# Nanobody substitutions against a helical site on a TIGR02449 family protein

The site on this TIGR02449 family protein from Enterococcaceae poses a problem of mixed chemistry. Its helices display leucine, valine and isoleucine among glutamates, lysines and an arginine, so a binder has to cover nonpolar surface while accommodating charges of both signs. All structures and binding outcomes here come from computation, not experiment.

Target sequence: MSRYELTELLSAKKSLESTLRKIEQAVLSLEEKQKNGKNLKSQITLSKERIKALTLAVELINAEIKKVS

Starting nanobody (VHH): EVQLVESGGGVVQPGGSLRLSCAASGFDFSKYNMHWVRQAPGKGPEWVSSILAIIGMTLYADSVKGRFTISRDNSKNTLYLQMNSLRPEDTALYYCARTRGGDSAEEIATGGADYSSQGTLVTVSS

Co-folded model of the target and the binder:
């Protein structure tokens, strides 16, 4: 039995997916700037770590949603 | 012009294997998240697997974990799905799809992809 209400899980999922979409677009932009000679390696690496974390979080929320659906 | 063309479908016995390919053209393949979706006869679309463009992370539906492997070769603009230990319930039309980013498994299965292929039929039957 989930410790969370379905509406809270759905809201959190939507918020994280929106954030993930924004970070993915930001990394694509940063990688283009790096091709043009700027040193953005640390910023790109941090952003990629955040993409991985947010992706895992969404998958965990999906698993919780299945418990209450 | 964007194209996704899949191949490798067919008829196979339970326990068998197939490898699907999805050849992409007309866009920068390396920038897009890629997905496999399937639709069994009389059912709605079901997300199968995804591979992320930026970090290369792979994701699988529970029904296929441990049996299917998604991969991509950006130098050949090709997406793959290796399907092992096939079961009759894996019978479906399989198609590939691309997304720009941030799309969840639910969004892809419900039409959230910005481009999808026509599909290749996989039949698992004795």
């Amino acid at each position: 039995m989930s410790r969370y209400e379905l509406t809270e899980l759905l809201s959190a999922k939507k918020s994280l997916e929106s954030t993930l979409r924004k970070i993915e677009q930001a990394v694509l932009s940063l990688e283009e700037k790096q091709k043009n000679g700027k040193n953005l390696k640390s910023q790109i690496t941090l952003s990629k770590e955040r993409i991985k974390a947010l992706t895992l979080a969404v998958e965990l929320i999906n698993a919780e949603i299945k418990k209450v659906s | 012009e964007v194209q996704l063309v899949e191949s490798g479908g067919g008829v196979v016995q339970p326990g068998g294997s197939l490898r699907l390919s999805c050849a992409a053209s007309g866009f920068d393949f390396s920038k897009y998240n890629m997905h496999w979706v399937r639709q069994a006869p009389g059912k709605g679309p079901e997300w199968v697997s995804s591979i992320l463009a930026i970090i290369g992370m792979t994701l699988y539906a529970d029904s296929v974990k441990g049996r299917f492997t998604i991969s991509r070769d950006n130098s050949k603009n090709t997406l793959y799905l290796q399907m092992n230990s096939l079961r009759p319930e894996d019978t479906a039309l399989y198609y590939c799809a691309r997304t720009r980013g941030g799309d969840s498994a639910e969004e892809i299965a419900t039409g959230g992809a910005d481009y999808s292929s026509q599909g290749t039929l996989v039949t698992v039957s004795s």

Numbering is sequential along each chain and follows no antibody scheme. In the starting model, the binder's CDR2 loop lies against a patch that includes target L28, I51 and T55, while CDR3 makes polar contacts with target K13, E17, R21, E24 and Q25. Each mutant is made from and compared with the parent, meaning the best design up to that point.

## K31F

With K31F in CDR1, predicted binding is weaker. The parent's lysine rests against target L28, whereas the mutant cannot be placed reliably on the target. Phenylalanine might seem a natural partner for leucine, but it removes a polar tip that this position may need.

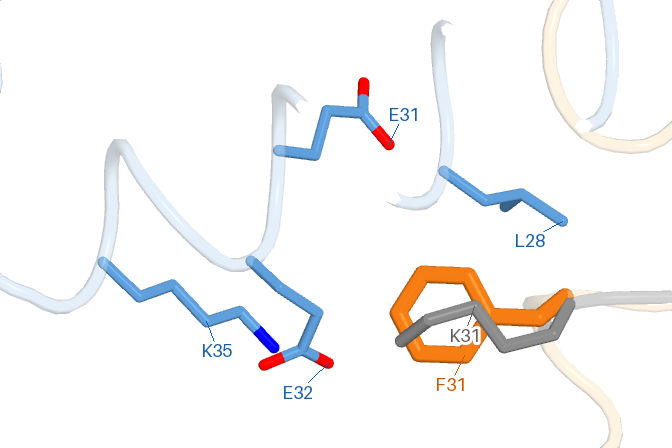
K31F laid onto the parent's pose, with the old side chain in gray, the new one in orange, and target L28, E31, E32 and K35 in blue. Dashes in these pictures mark polar contacts in a single prediction; the description keeps to bonds found in a majority of the models.

## I54D

The CDR2 substitution I54D is predicted to impair binding. Binder I54 nestles among target E24, V27, L28, K48 and I51, and with aspartate no dependable binding mode emerges. A charged group is probably costly to bury among these aliphatic side chains and hydrocarbon stems.

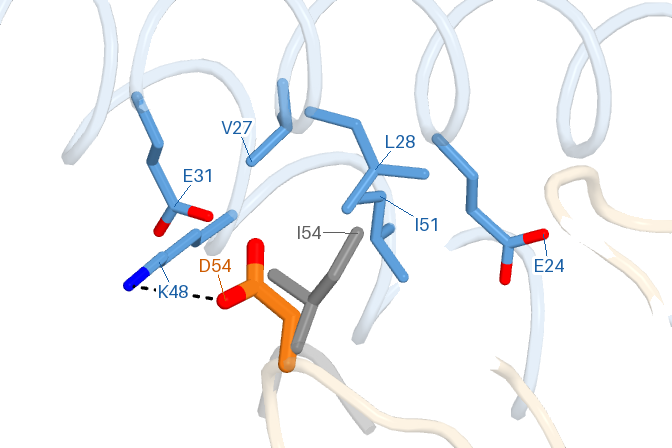
I54D with target E24, V27, L28, E31, K48 and I51.

## K31G

K31G is inferior by the score. Glycine removes the side chain that lies on target L28, and the binder's placement becomes uncertain. Either the missing side chain or a more flexible CDR1 could be responsible.

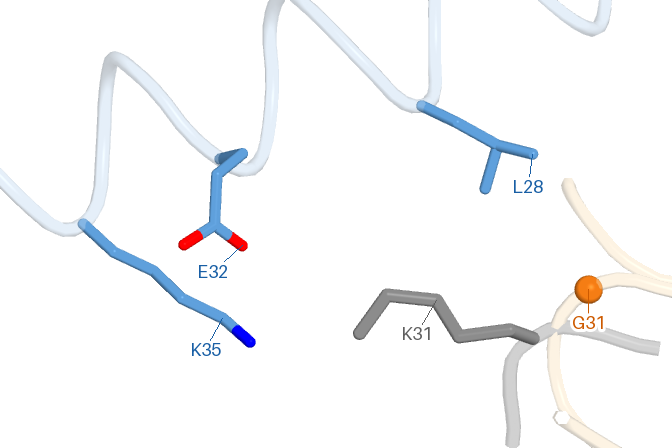
K31G near target L28, E32 and K35.

## E106D

E106D in CDR3 is expected to enhance affinity, and this mutant becomes the parent. Both glutamate and aspartate form a salt bridge with target K13, so the contacts do not explain the gain. One possibility is that aspartate, shorter by a methylene, gives up less freedom in making the same pairing.

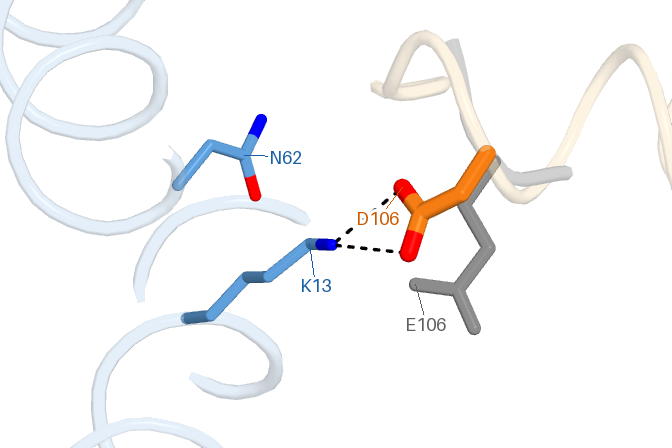
E106D with target K13 and N62.

## L52Y

Predicted binding is much weaker with L52Y. The parent's leucine, in CDR2, sits against target T55, but the tyrosine mutant has no trustworthy docked arrangement. The long, rigid phenol side chain may fit poorly between the loop and the helix.

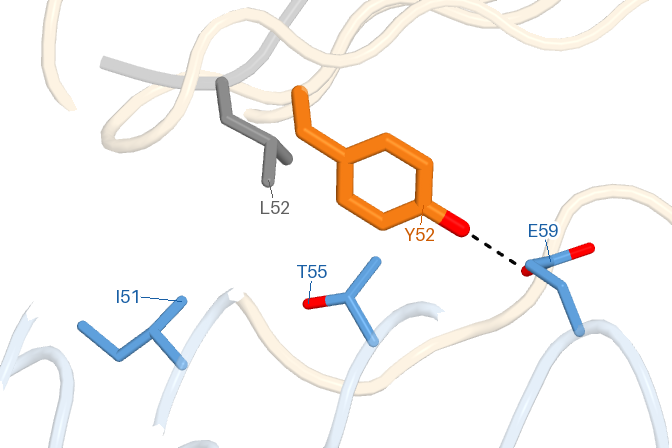
L52Y beside target I51, T55 and E59.

## I54K

I54K is expected to reduce affinity sharply. Isoleucine's packing against target E24, V27, L28, K48 and I51 gives way to an ill-defined complex. Lysine could in principle pair with target E24, yet charges of both signs lose ground here, which suggests that the patch calls for a nonpolar side chain.

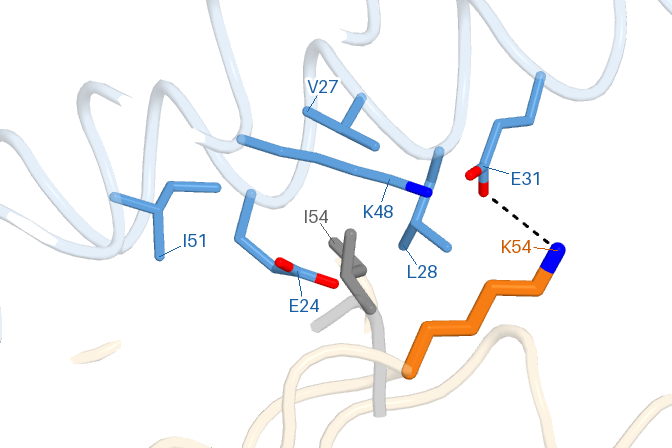
I54K among target E24, V27, L28, E31, K48 and I51.

## A109G

A109G leaves predicted binding essentially unchanged. Neither alanine nor glycine at this CDR3 position keeps a lasting contact with the target, so the methyl group appears to matter little. The parent retains alanine.

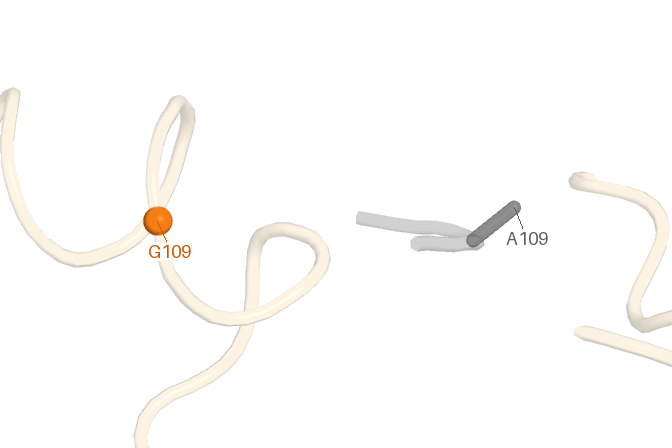
A109G with the parent laid onto the mutant's pose and no target residue close enough to draw.

## N33H

The modelled interface deteriorates with N33H in CDR1. In the current parent, binder N33 donates a hydrogen bond to target E24, while the mutant finds no convincing position. Histidine can also donate a hydrogen bond, but its bulkier ring may present the donor at the wrong distance or angle.

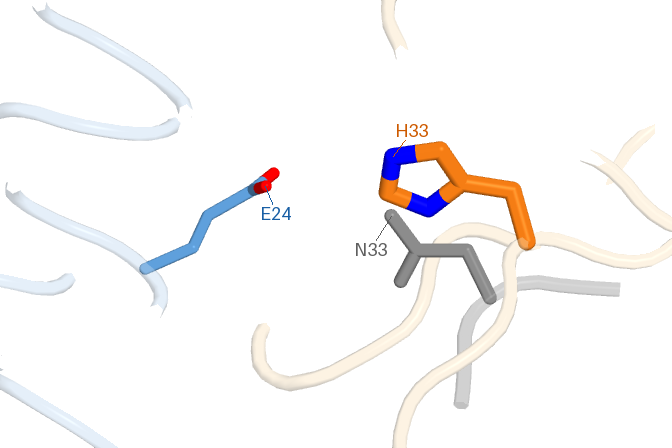
N33H next to target E24.

## L59D

L59D is far inferior by the score. The leucine, on the strand leaving the CDR2 loop, leans on target T55, and the model cannot settle on a complex without it. Aspartate offers less nonpolar surface and may also be repelled by nearby target E59.

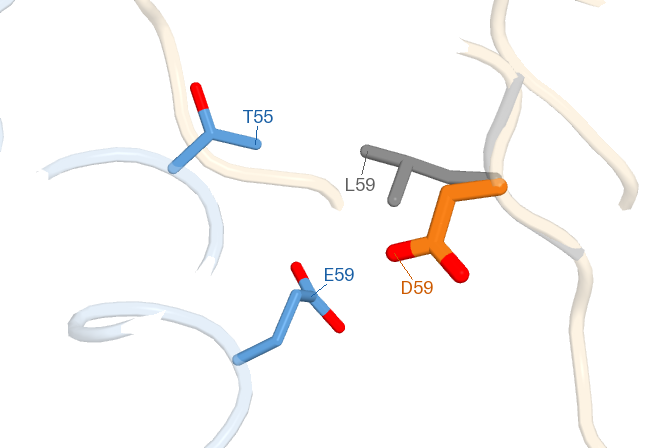
L59D laid onto the parent's pose, with target T55 and E59.

## L52T

Shortening the side chain through L52T is predicted to impair binding. Leucine reaches target T55, whereas threonine makes no persistent contact with the target. The small, β-branched residue probably cannot span the gap to the helix.

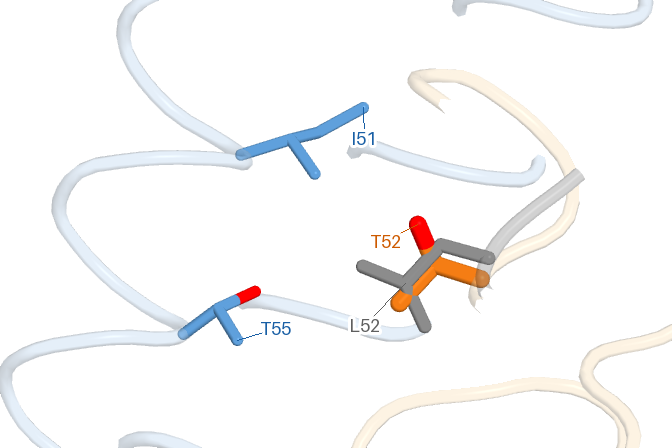
L52T with target I51 and T55.

## K31M

With K31M, the modelled interface deteriorates severely. The lysine's contact with target L28 is replaced by an uncertain placement of the whole binder. Methionine keeps much of lysine's length and flexibility, so a hydrophobic chain alone seems insufficient, although the contacts do not account for the size of the loss.

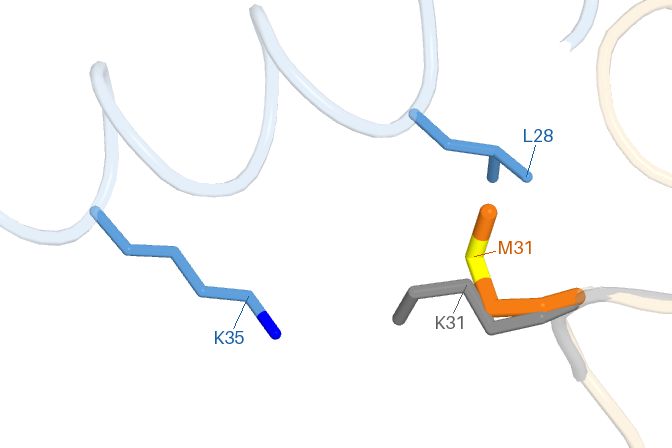
K31M laid onto the parent's pose, near target L28 and K35.

## G102N

G102N is predicted to impair binding greatly. Binder G102 in CDR3 hydrogen-bonds to target E24 through the backbone, and the mutant yields no reliable complex. Such a close approach may leave no room for a side chain, or the loop may need backbone angles that glycine adopts most easily.

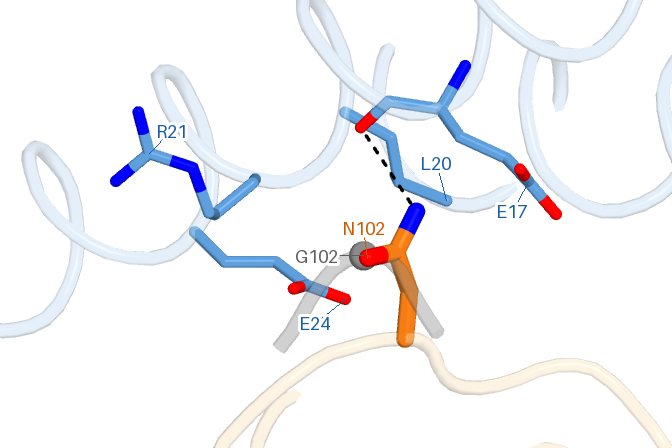
G102N with target E17, L20, R21 and E24.

## L52H

Predicted binding is stronger with L52H, which is carried forward alongside E106D. Where leucine touches target T55, histidine hydrogen-bonds to target E24 and packs against both E24 and I51. Imidazole plausibly suits this boundary between charged and nonpolar surface because it combines a donor with a compact, flat face.

The interface also shifts elsewhere. Binder A105 gains a backbone hydrogen bond to target E59, while binder N33 loses its bond to target E24 and binder L59 leaves target T55. The outcome may reflect this whole rearrangement.

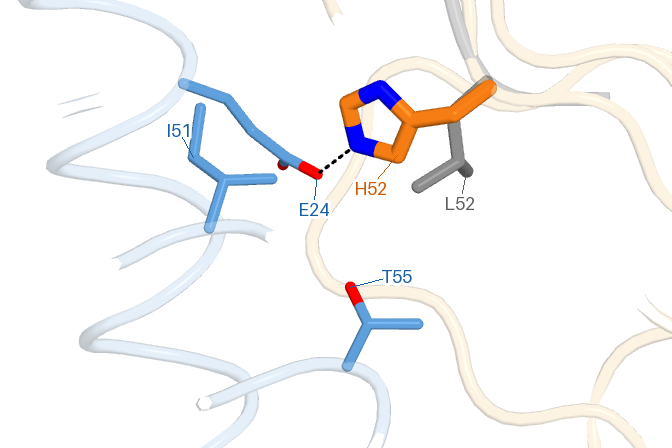
L52H beside target E24, I51 and T55.

## A105S

The modelled interface improves greatly with A105S in CDR3, and the mutant becomes the parent. Serine keeps alanine's backbone hydrogen bond to target E59 and adds hydrogen bonds to target E59 and N62. The likely advantage is a small hydroxyl placed where two polar partners are already within reach.

Next door, binder D106 gains packing against target N62 but comes close to the like charge of target E17. Binder G101 also loses a backbone hydrogen bond to target R21, costs that are apparently outweighed.

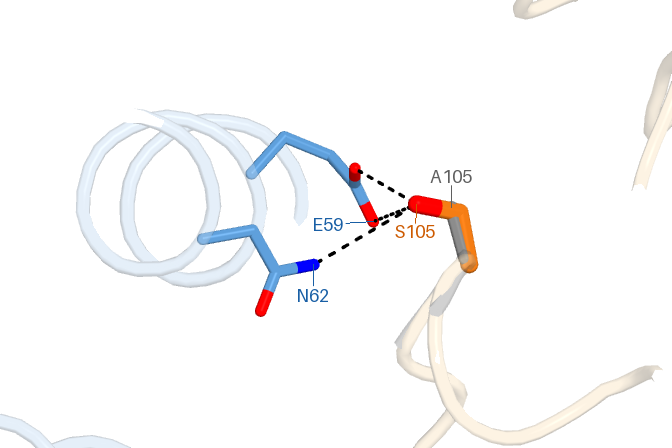
A105S with target E59 and N62.

## H52Y

H52Y is expected to reduce affinity. Tyrosine lies against target T55, giving up histidine's hydrogen bond to target E24 and its packing on E24 and I51. Binder N33 regains its bond to E24, but this does not make up the difference. Tyrosine trails both leucine and histidine here, suggesting that size and donor placement matter more than aromaticity.

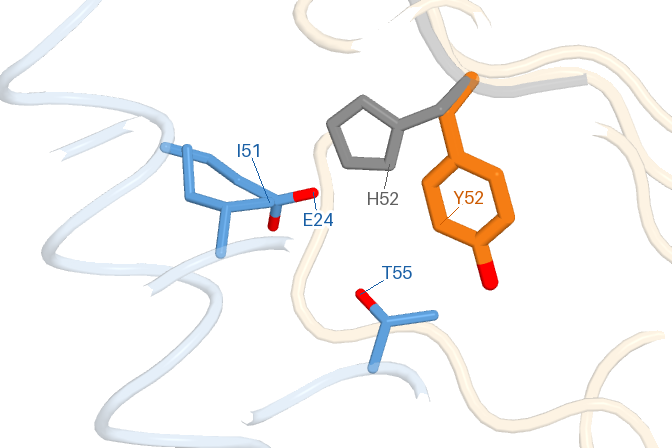
H52Y near target E24, I51 and T55.

## R100G

R100G makes predicted binding far weaker. The CDR3 arginine packs against target R21 despite their shared charge and has a backbone hydrogen bond to target Q25. Glycine only grazes target E24 and Q25.

Further along the loop, binder S104 loses its packing on target E17, binder D106 its packing on target N62, and binder E107 its salt bridge with target K13. These scattered losses suggest that a side chain at position 100 helps hold CDR3 in shape.

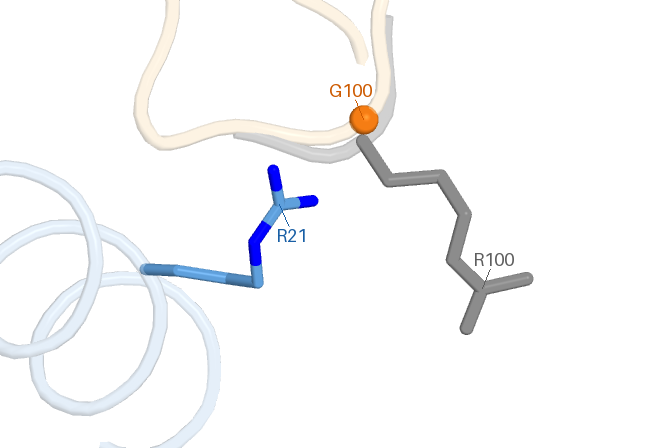
R100G next to target R21.

## D103S

By the score, D103S is markedly inferior. Binder D103 pairs with target R21 in the starting design, but in the current parent it merely brushes target L20 and V58. Serine makes similarly faint contact with target E17 and E59.

These direct contacts hardly explain so large a drop. Binder S104 loses its packing on target E17 and binder D106 moves away from that residue, so the aspartate may act by positioning the loop.

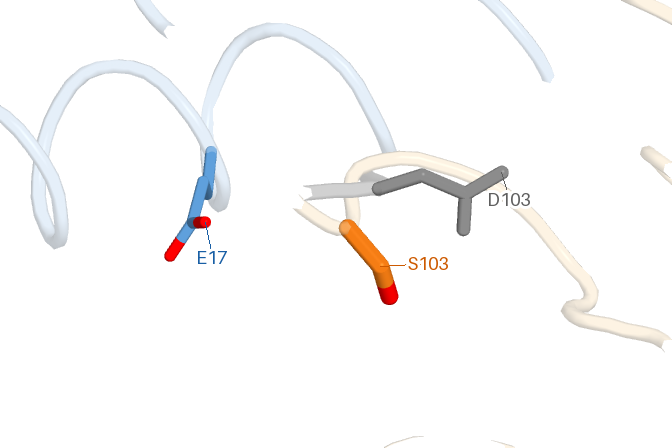
D103S with target E17.

## R100K

Expected affinity is about the same with R100K, and the parent keeps arginine. Lysine stays near the like charge of target R21 but lacks the packing on R21 and the backbone hydrogen bond to target Q25. Set beside the glycine mutant, this suggests that a long, basic side chain matters more than those particular contacts.

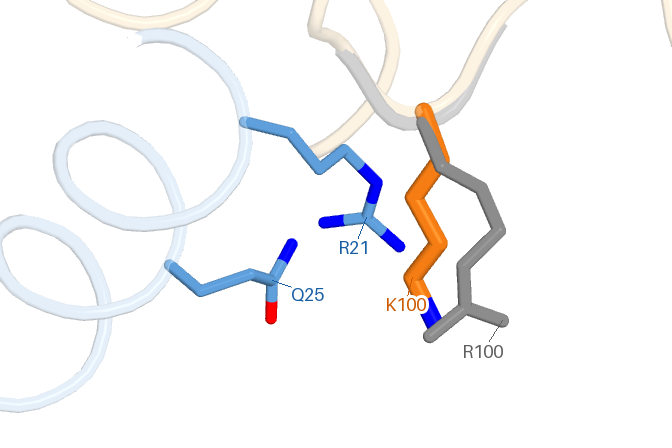
R100K beside target R21 and Q25.

## K31N

K31N is roughly level with the parent by the score and is not carried forward. Lysine packs against target L28, which asparagine only skims. Since phenylalanine, glycine and methionine all fare worse than lysine, polarity may count for more than this packing, though those mutants come from earlier parents.

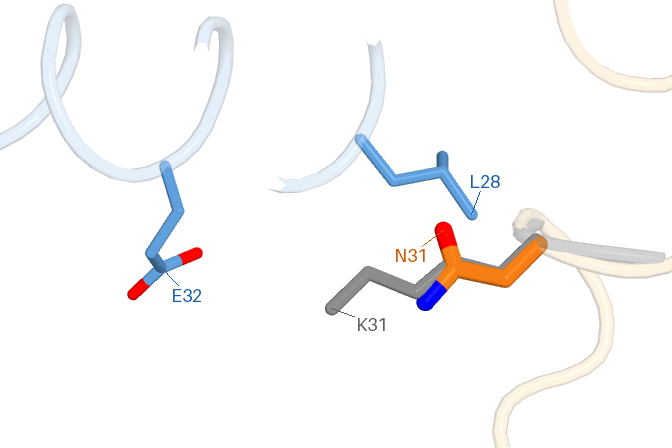
K31N near target L28 and E32.

## L52H, A105S and E106D together

The best design overall carries L52H, A105S and E106D. Its predicted binding is far stronger than that of the starting nanobody, and its interface is modelled with confidence.

Final sequence: EVQLVESGGGVVQPGGSLRLSCAASGFDFSKYNMHWVRQAPGKGPEWVSSIHAIIGMTLYADSVKGRFTISRDNSKNTLYLQMNSLRPEDTALYYCARTRGGDSSDEIATGGADYSSQGTLVTVSS

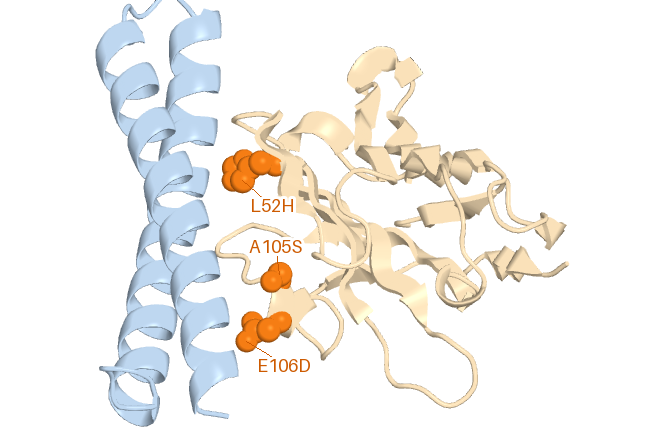
The whole final complex, with the target in pale blue, the binder in pale orange and the side chains that differ from the start as orange spheres.

## What this target wants from a binder

The predictions favor nonpolar CDR2 side chains over the target's aliphatic patch. Binder I54 sits among target V27, L28 and I51, and neither charge tried there is tolerated. Binder I55 covers target K48, I51 and K52, and binder M57 covers target T55 and L56, although neither position is varied. At binder position 52, the preferred residue is histidine, which both packs on target I51 and bonds to target E24.

In CDR3, the models favor small polar and acidic residues. Binder S104 bonds to target E17 and N62, and binder S105 to target E59 and N62, while binder D106 and E107 pair with target K13. The loop scores best with glycine at 102, aspartate at 103 and either arginine or lysine at 100. In CDR1, the predictions support lysine or asparagine at 31 and asparagine over histidine at 33.

The changes to avoid, by these predictions, are a charge at binder position 54, aspartate at 59, tyrosine or threonine at 52, and a hydrophobic residue or glycine at 31. Trimming binder R100 or D103, or enlarging G102, is also expected to be costly, even where the residue's own contacts look sparse or electrostatically unfavorable.